Engineer: An arginine on a target helix faces a glutamate from our antibody's heavy chain. The target is a DUF465 domain-containing protein from Alphaproteobacteria, and the binder is an Fv.

Target: MGFELSPEEIEAFTAELARLREEHRDLDSAIDALERMGAINQIQVQRLKKRKLYLKDRITQIEDALTPDIIA

Starting Fv: VH: QVQLVQSGAEVKKPGASVKVSCKAFGYTFTDDLMHWVRQAPGQGLEWVGWIDPDNGETNYAQKFQGRVTMTRDTSISTAYMELSRLRSDDTAVYYCARESESEFTLDIWGQGTMVTVSS VL: DIQMTQSPSSVSASVGDRVTIACRASESVVFLLNWYQQRPGKAPQLLIYATRNLHSGVPSRFSGSGSGTDFTLTINSLQPEDFATYYCQQNLMWPFTFGGGTKLEIK

In silico complex, binder last:
Amino acid sequence: MGFELSPEEIEAFTAELARLREEHRDLDSAIDALERMGAINQIQVQRLKKRKLYLKDRITQIEDALTPDIIA
Amino acid sequence: QVQLVQSGAEVKKPGASVKVSCKAFGYTFTDDLMHWVRQAPGQGLEWVGWIDPDNGETNYAQKFQGRVTMTRDTSISTAYMELSRLRSDDTAVYYCARESESEFTLDIWGQGTMVTVSS
Amino acid sequence: DIQMTQSPSSVSASVGDRVTIACRASESVVFLLNWYQQRPGKAPQLLIYATRNLHSGVPSRFSGSGSGTDFTLTINSLQPEDFATYYCQQNLMWPFTFGGGTKLEIK
């Protein structure tokens, strides 16, 4: 038994995926900028890295949901 | 309804201290940093600092270092900001504001607490 | 500290006008630039985060753009409720800093 996404669900996941991928790239740039400025903001760097990991996990979940897995 | 409710207006003399409270409703108090921002009459916004309600860790703007203390009581979901050795230029509205982890922005603000410092 | 400079400090406009407000950072904030709206006697409210993303419930006539050090808030087709003071704010690093504000007044 497999899951089938409605056309509306596919459209919503695709839009969210695009949004999350953009945020992930933006966080990469922000982390790089903070690290170049030195250690004074290490708590902020750690918070941005934690958010980036969350986005990566969420992106993977949505990518998996959008990938057909037909076994019959 | 995510909401921050602050204590009432205060009138203080120079040299005194003031402690403003900010009670959180509708979200898990320990999940998000709590910031304090002030606004002198007719002026712009000035960041004072933040507290992490989960562990009590703080970060203060250099201007306030040594005069401000931020604390919290997680049992009543309340953050506090105490400013000591008050002077007339500390007269301002003091806001608490939650930083949303999902947006890293000050997305919910308290109503503000007017602190007036006058002789 | 990263200093934020807004211009103009005030602007007079009519309902239906298009208004542009500029914000400049003393060093790059990449895209971590937010806009707040403050109506008289009220707390600030988040309007735009991360340069261009509308906060929930914000009308589409508001938009943000820019990167690095130069940022713009644009309000298309001004409405009566838009007459307020607008602040930019960087959240790349602590201390968080705000622009001096731009007061939008009815002409």

Analyst: Numbering sequentially along each chain, that is target R47, salt-bridged to heavy E99. Nearby, heavy F104 rests against target L48 and R51, and light W94 against target I43 and Q44. Every structure and binding outcome here is computed, and none is measured.

Engineer: After the light N91D mutation, does binding go down?

Analyst: No, it is predicted to stay about level. This CDR-L3 residue keeps its backbone hydrogen bond to target Q44 and adds another, plus a salt bridge, to target R47. Contacts with target A30, L48 and R51 are lost elsewhere, perhaps cancelling the benefit. The start remains our working design.

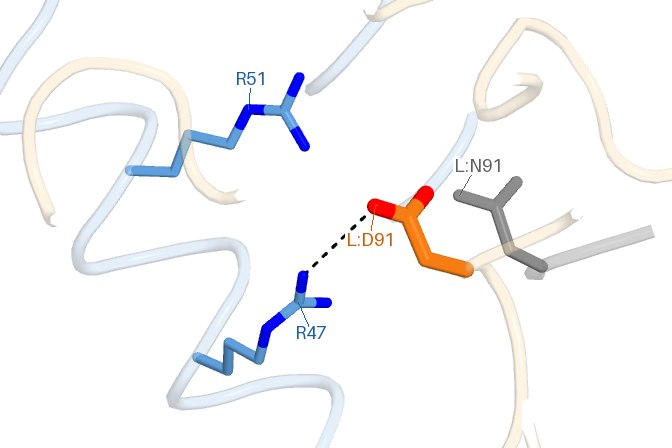
Light N91D beside target R47 and R51, with the old side chain gray, the new one orange and target residues blue. Each close-up shows one of several predicted models, with close polar atoms joined by dashes; the description keeps to bonds found in a majority of the models.

Engineer: Say we combine heavy L33D, heavy W50Y and light L32V. Gain, loss or no real change?

Analyst: A predicted gain, and this candidate becomes the working design. The mutated residues actually touch less: heavy 33 and light 32 give up faint contacts with target R47 and A30, respectively, and heavy 50 loosens against target I43. Elsewhere, heavy E101 trades its salt bridge with target K50 for contacts with R51 and Y54, and light N91 moves its backbone hydrogen bond from target Q44 to R47. This candidate alone cannot apportion credit.

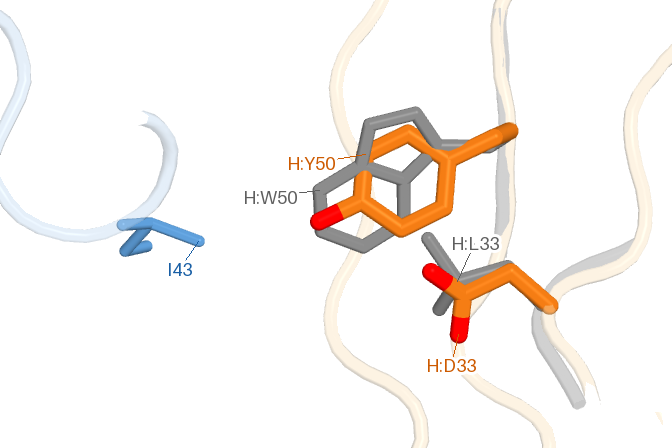
Heavy W50Y and L33D with target I43, the old binder laid onto the new pose.

Engineer: Is the light W94T variant a stronger binder than the working design?

Analyst: No, far weaker in the prediction. The CDR-L3 tryptophan covers target I43, Q44 and R47 and makes a backbone hydrogen bond to Q44. With threonine, no reliable pose emerges, probably because so small a side chain cannot span that surface.

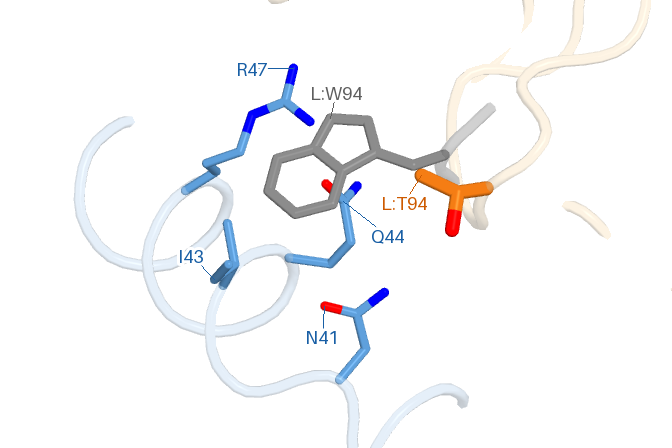
Light W94T with target N41, I43, Q44 and R47.

Engineer: With heavy E99K and E101L together, does binding drop?

Analyst: Yes, predicted binding drops, and the placement becomes uncertain. In CDR-H3, E99 pairs with target R47, while E101 has a backbone hydrogen bond to target R51 and leans on Y54. Removing acids and adding lysine near arginines plausibly hurts, though either mutation could be responsible.

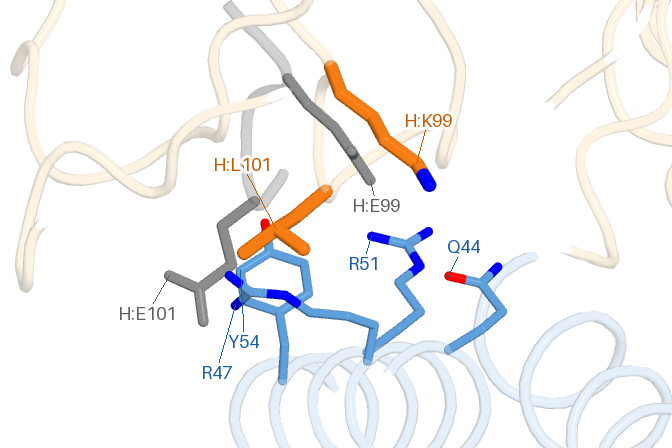
Heavy E99K and E101L with target Q44, R47, R51 and Y54.

Engineer: Suppose we make heavy D33L alone. Gain, loss or neither?

Analyst: A large predicted loss, leaving no dependable pose. The contacts don't explain it, since this CDR-H1 aspartate has no stable partner on the target. Its negative charge may complement nearby target R47 from a distance, which leucine cannot do. Heavy D33 stays.

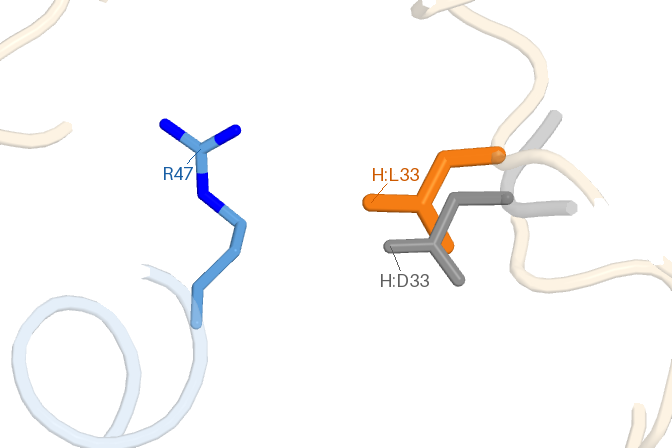
Heavy D33L with target R47.

Engineer: Does the heavy E103D candidate bind more strongly than the working design?

Analyst: No, it is predicted to bind far more weakly. The CDR-H3 glutamate only grazes target R51, yet aspartate leaves the docking unresolved. The charge is unchanged, so reach or loop shape may matter.

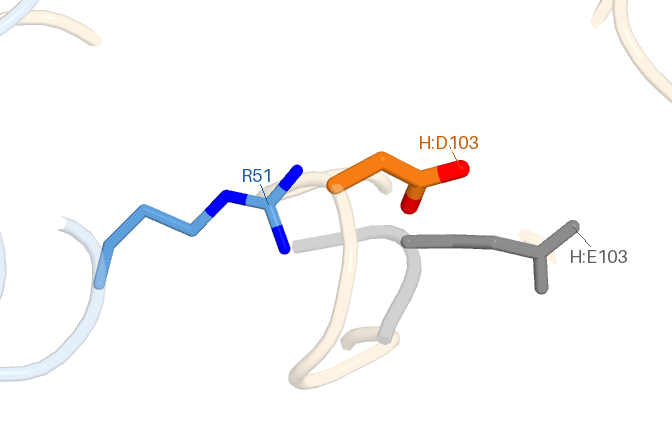
Heavy E103D with target R51.

Engineer: After heavy E99H and light L92D, does binding fall?

Analyst: Yes, computed binding falls sharply, with no trustworthy pose. Histidine replaces the acid paired with target R47. Light L92 brushes target A30, L34, R47 and L48, a mostly nonpolar patch where aspartate could be costly to bury. The effects can't be separated.

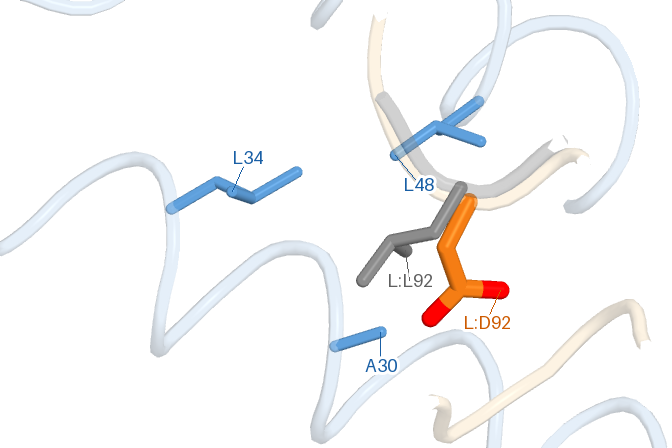
Light L92D with target A30, L34 and L48, the variant laid onto the earlier design's pose.

Engineer: Say we introduce heavy E101Q, heavy S102F and light N53Y. Gain, loss or no change?

Analyst: A predicted loss, and the pose is in doubt. Heavy E101 and S102 both make backbone hydrogen bonds to target R51, while light N53 in CDR-L2 skims target R19. A bulky phenylalanine might disturb the loop's fit against R51, but the other mutations could contribute.

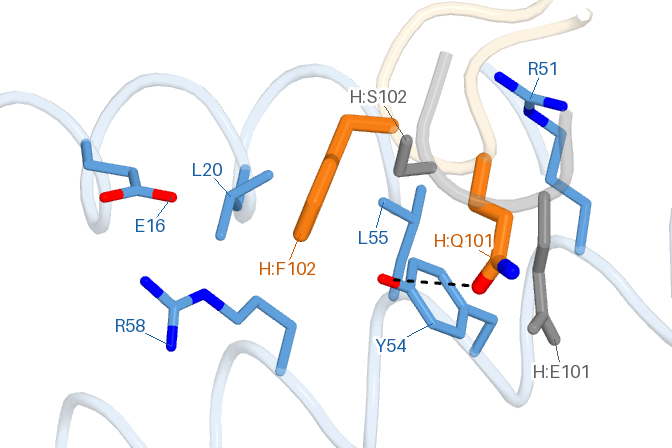
Heavy E101Q and S102F with target residues including R51, Y54, L55 and R58.

Engineer: Is a candidate with light L92S and F96D stronger?

Analyst: No, it is modelled as much weaker, without a settled placement. Light F96 lies against target R47, and light L92 borders the nonpolar patch beside it. Aspartate might seem a natural partner for arginine, but together these mutations strip CDR-L3 of hydrophobic surface it probably needs.

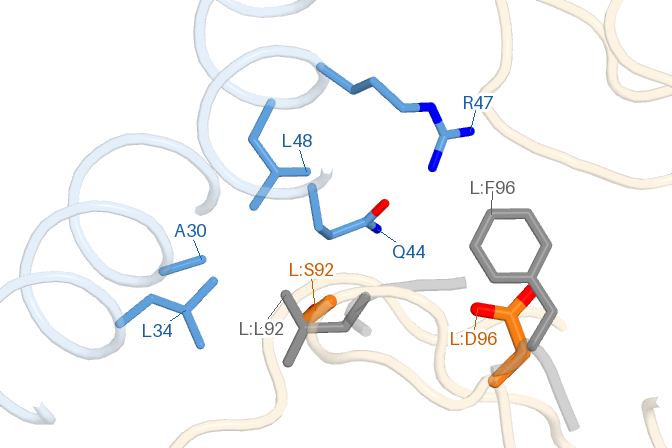
Light L92S and F96D with target A30, L34, Q44, R47 and L48.

Engineer: Do heavy E57W, light V30Q and light W94N together lower binding?

Analyst: Yes, steeply in the prediction, and no convincing pose remains. Heavy E57 has no lasting contact in the working design, and light V30 sits against target D26 and A30. Losing the light W94 ring is my main suspect, since threonine there is damaging by itself.

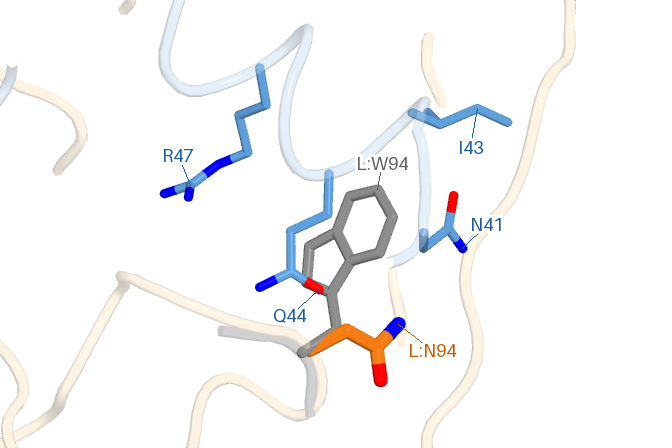
Light W94N with target N41, I43, Q44 and R47, the variant laid onto the earlier design's pose.

Engineer: Suppose we put in light M93L. Gain, loss or neither?

Analyst: A predicted gain, which we carry forward. Methionine at this CDR-L3 position contacts target L34. Leucine keeps that contact and also meets target Q44. Its branched, less flexible side chain may fit more snugly between them.

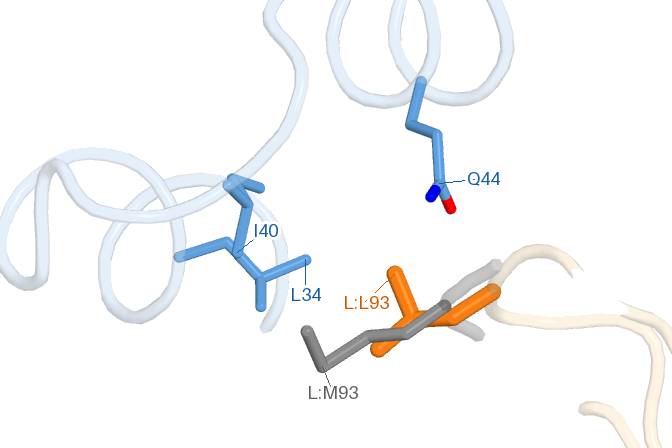
Light M93L with target L34, I40 and Q44.

Engineer: Is light W94Q stronger than this new working design?

Analyst: No, predicted binding is far weaker, with no clear pose. Glutamine is longer than threonine or asparagine and can hydrogen-bond, but it too lacks a broad, flat face. That face appears to be what suits target I43, Q44 and R47.

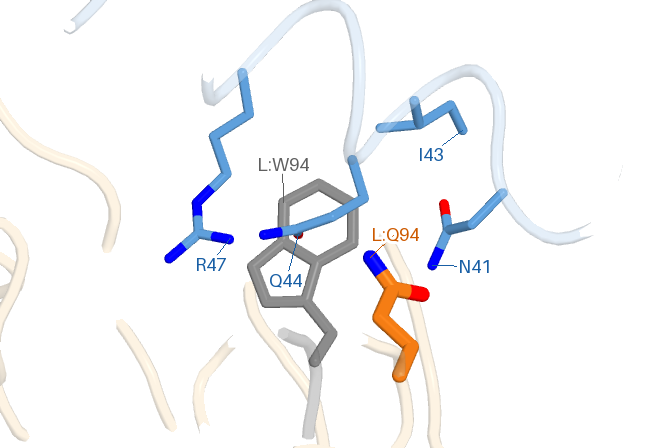
Light W94Q with target N41, I43, Q44 and R47.

Engineer: After heavy D33L, E101D and E103L, does binding go down?

Analyst: Yes, modelled binding goes far down, and the pose shifts. Heavy L33 only grazes target R47, and heavy L103 target E23 and L27. Heavy D101 loses the glutamate's hold on target Y54 and just brushes R51, which also slips away from heavy S102 and F104. D33L is harmful alone, so the others' share is unclear.

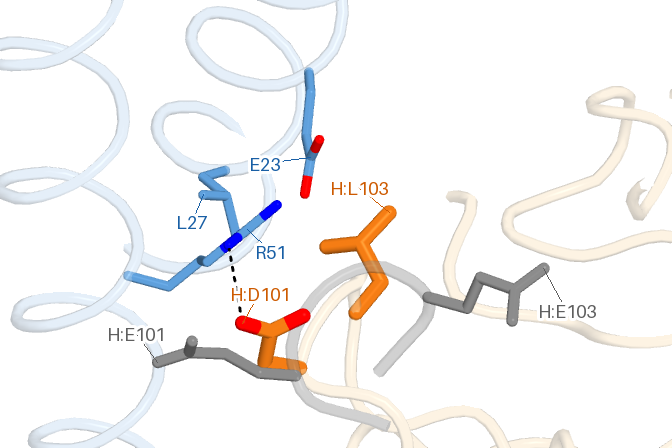
Heavy E101D and E103L with target E23, L27 and R51, the old binder laid onto the new pose.

Engineer: Say we pair heavy Y50W with light V30I. Gain, loss or no real change?

Analyst: A computed gain, and both join the working design. In CDR-H2, tryptophan reaches target I43, where tyrosine has no consistent contact. In CDR-L1, isoleucine keeps target D26 and adds L27. Both add nonpolar bulk, and either could account for the improvement.

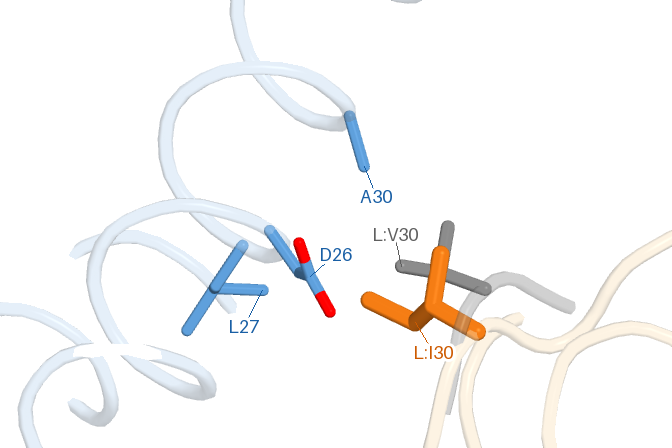
Light V30I with target D26, L27 and A30.

Engineer: Is the light F31Y candidate a stronger binder?

Analyst: No, it is predicted to be about equivalent. Phenylalanine lies across target E23, D26 and L27. Tyrosine hydrogen-bonds to the E23 backbone but gives up L27, while light I30 picks up target A30. It looks like an even trade, and light F31 stays.

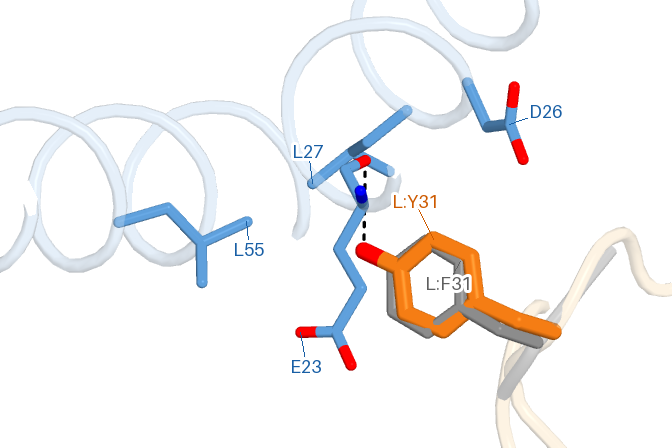
Light F31Y with target E23, D26, L27 and L55.

Engineer: Does heavy D31R reduce binding?

Analyst: No, predicted binding holds roughly level. Neither side chain at this CDR-H1 position steadily engages the target, and it may be too distant for the charge reversal to matter. We keep the aspartate.

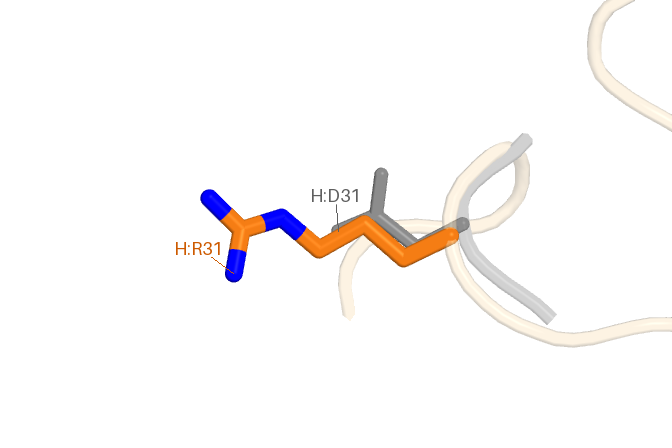
Heavy D31R, with no target residue close enough to draw.

Engineer: Suppose we make light V32L. Gain, loss or neither?

Analyst: A predicted gain, so it enters the working design. Valine falls short of the target, whereas leucine lightly touches target L27 and L48, and neighboring light I30 gains target A30. Better filling of that space may explain it, even though the salt bridge from heavy E99 to target R47 disappears.

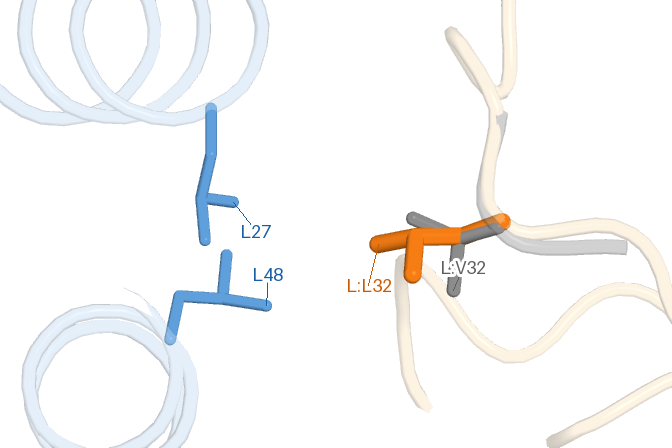
Light V32L with target L27 and L48.

Engineer: Is heavy F104Q stronger than the working design?

Analyst: No, it is expected to be far weaker, and it has no credible pose. This CDR-H3 ring nestles against target R47, L48 and R51. An aromatic face can pack with both leucine and arginine, which a flexible, polar glutamine probably does poorly.

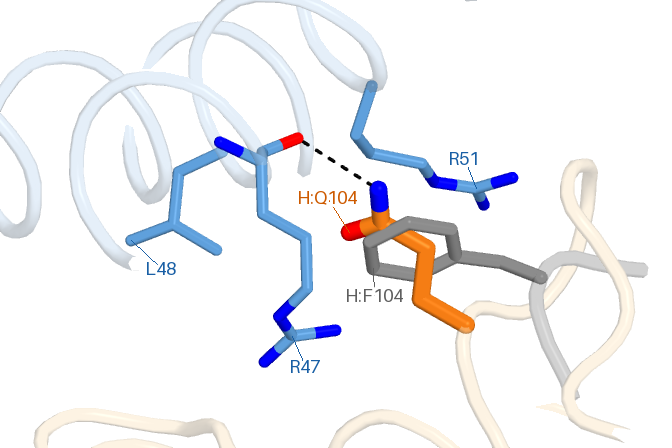
Heavy F104Q with target R47, L48 and R51.

Engineer: Which candidate ranks best overall?

Analyst: The working design as it stands after light V32L, with a confidently modelled interface and far better predicted binding than the start. Heavy W50 and light L32 are back to their starting identities, so the net mutations are heavy L33D, light V30I and light M93L.

Its sequence: VH: QVQLVQSGAEVKKPGASVKVSCKAFGYTFTDDDMHWVRQAPGQGLEWVGWIDPDNGETNYAQKFQGRVTMTRDTSISTAYMELSRLRSDDTAVYYCARESESEFTLDIWGQGTMVTVSS VL: DIQMTQSPSSVSASVGDRVTIACRASESVIFLLNWYQQRPGKAPQLLIYATRNLHSGVPSRFSGSGSGTDFTLTINSLQPEDFATYYCQQNLLWPFTFGGGTKLEIK

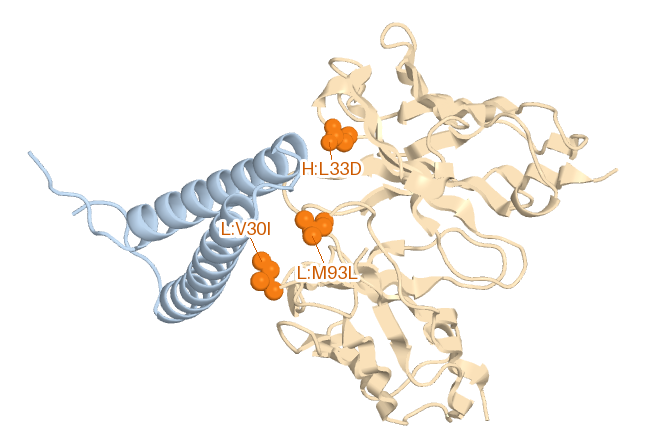
The whole final complex, target pale blue and binder pale orange, with side chains that differ from the start as orange spheres.

Engineer: So what does this target want from a binder?

Analyst: The predictions favor aromatic packing around target R47. Light W94 and heavy F104 have the clearest support, while light F96 is only changed alongside another mutation. They favor leucine at light 32 and 93, near target L27, L48 and L34. Light I30 and L92 fit that nonpolar pattern without being isolated, and light 31 accepts phenylalanine or tyrosine.

On the heavy chain, they favor aspartate at 33 and glutamate at 103 despite little direct contact, and the best design keeps backbone hydrogen bonds from E101 and S102 to target R51. They argue against swapping the central rings for small or polar side chains, and against judging a mutation by salt bridges alone: one candidate adds a bridge to target R47 without predicted benefit, and another improves while losing one.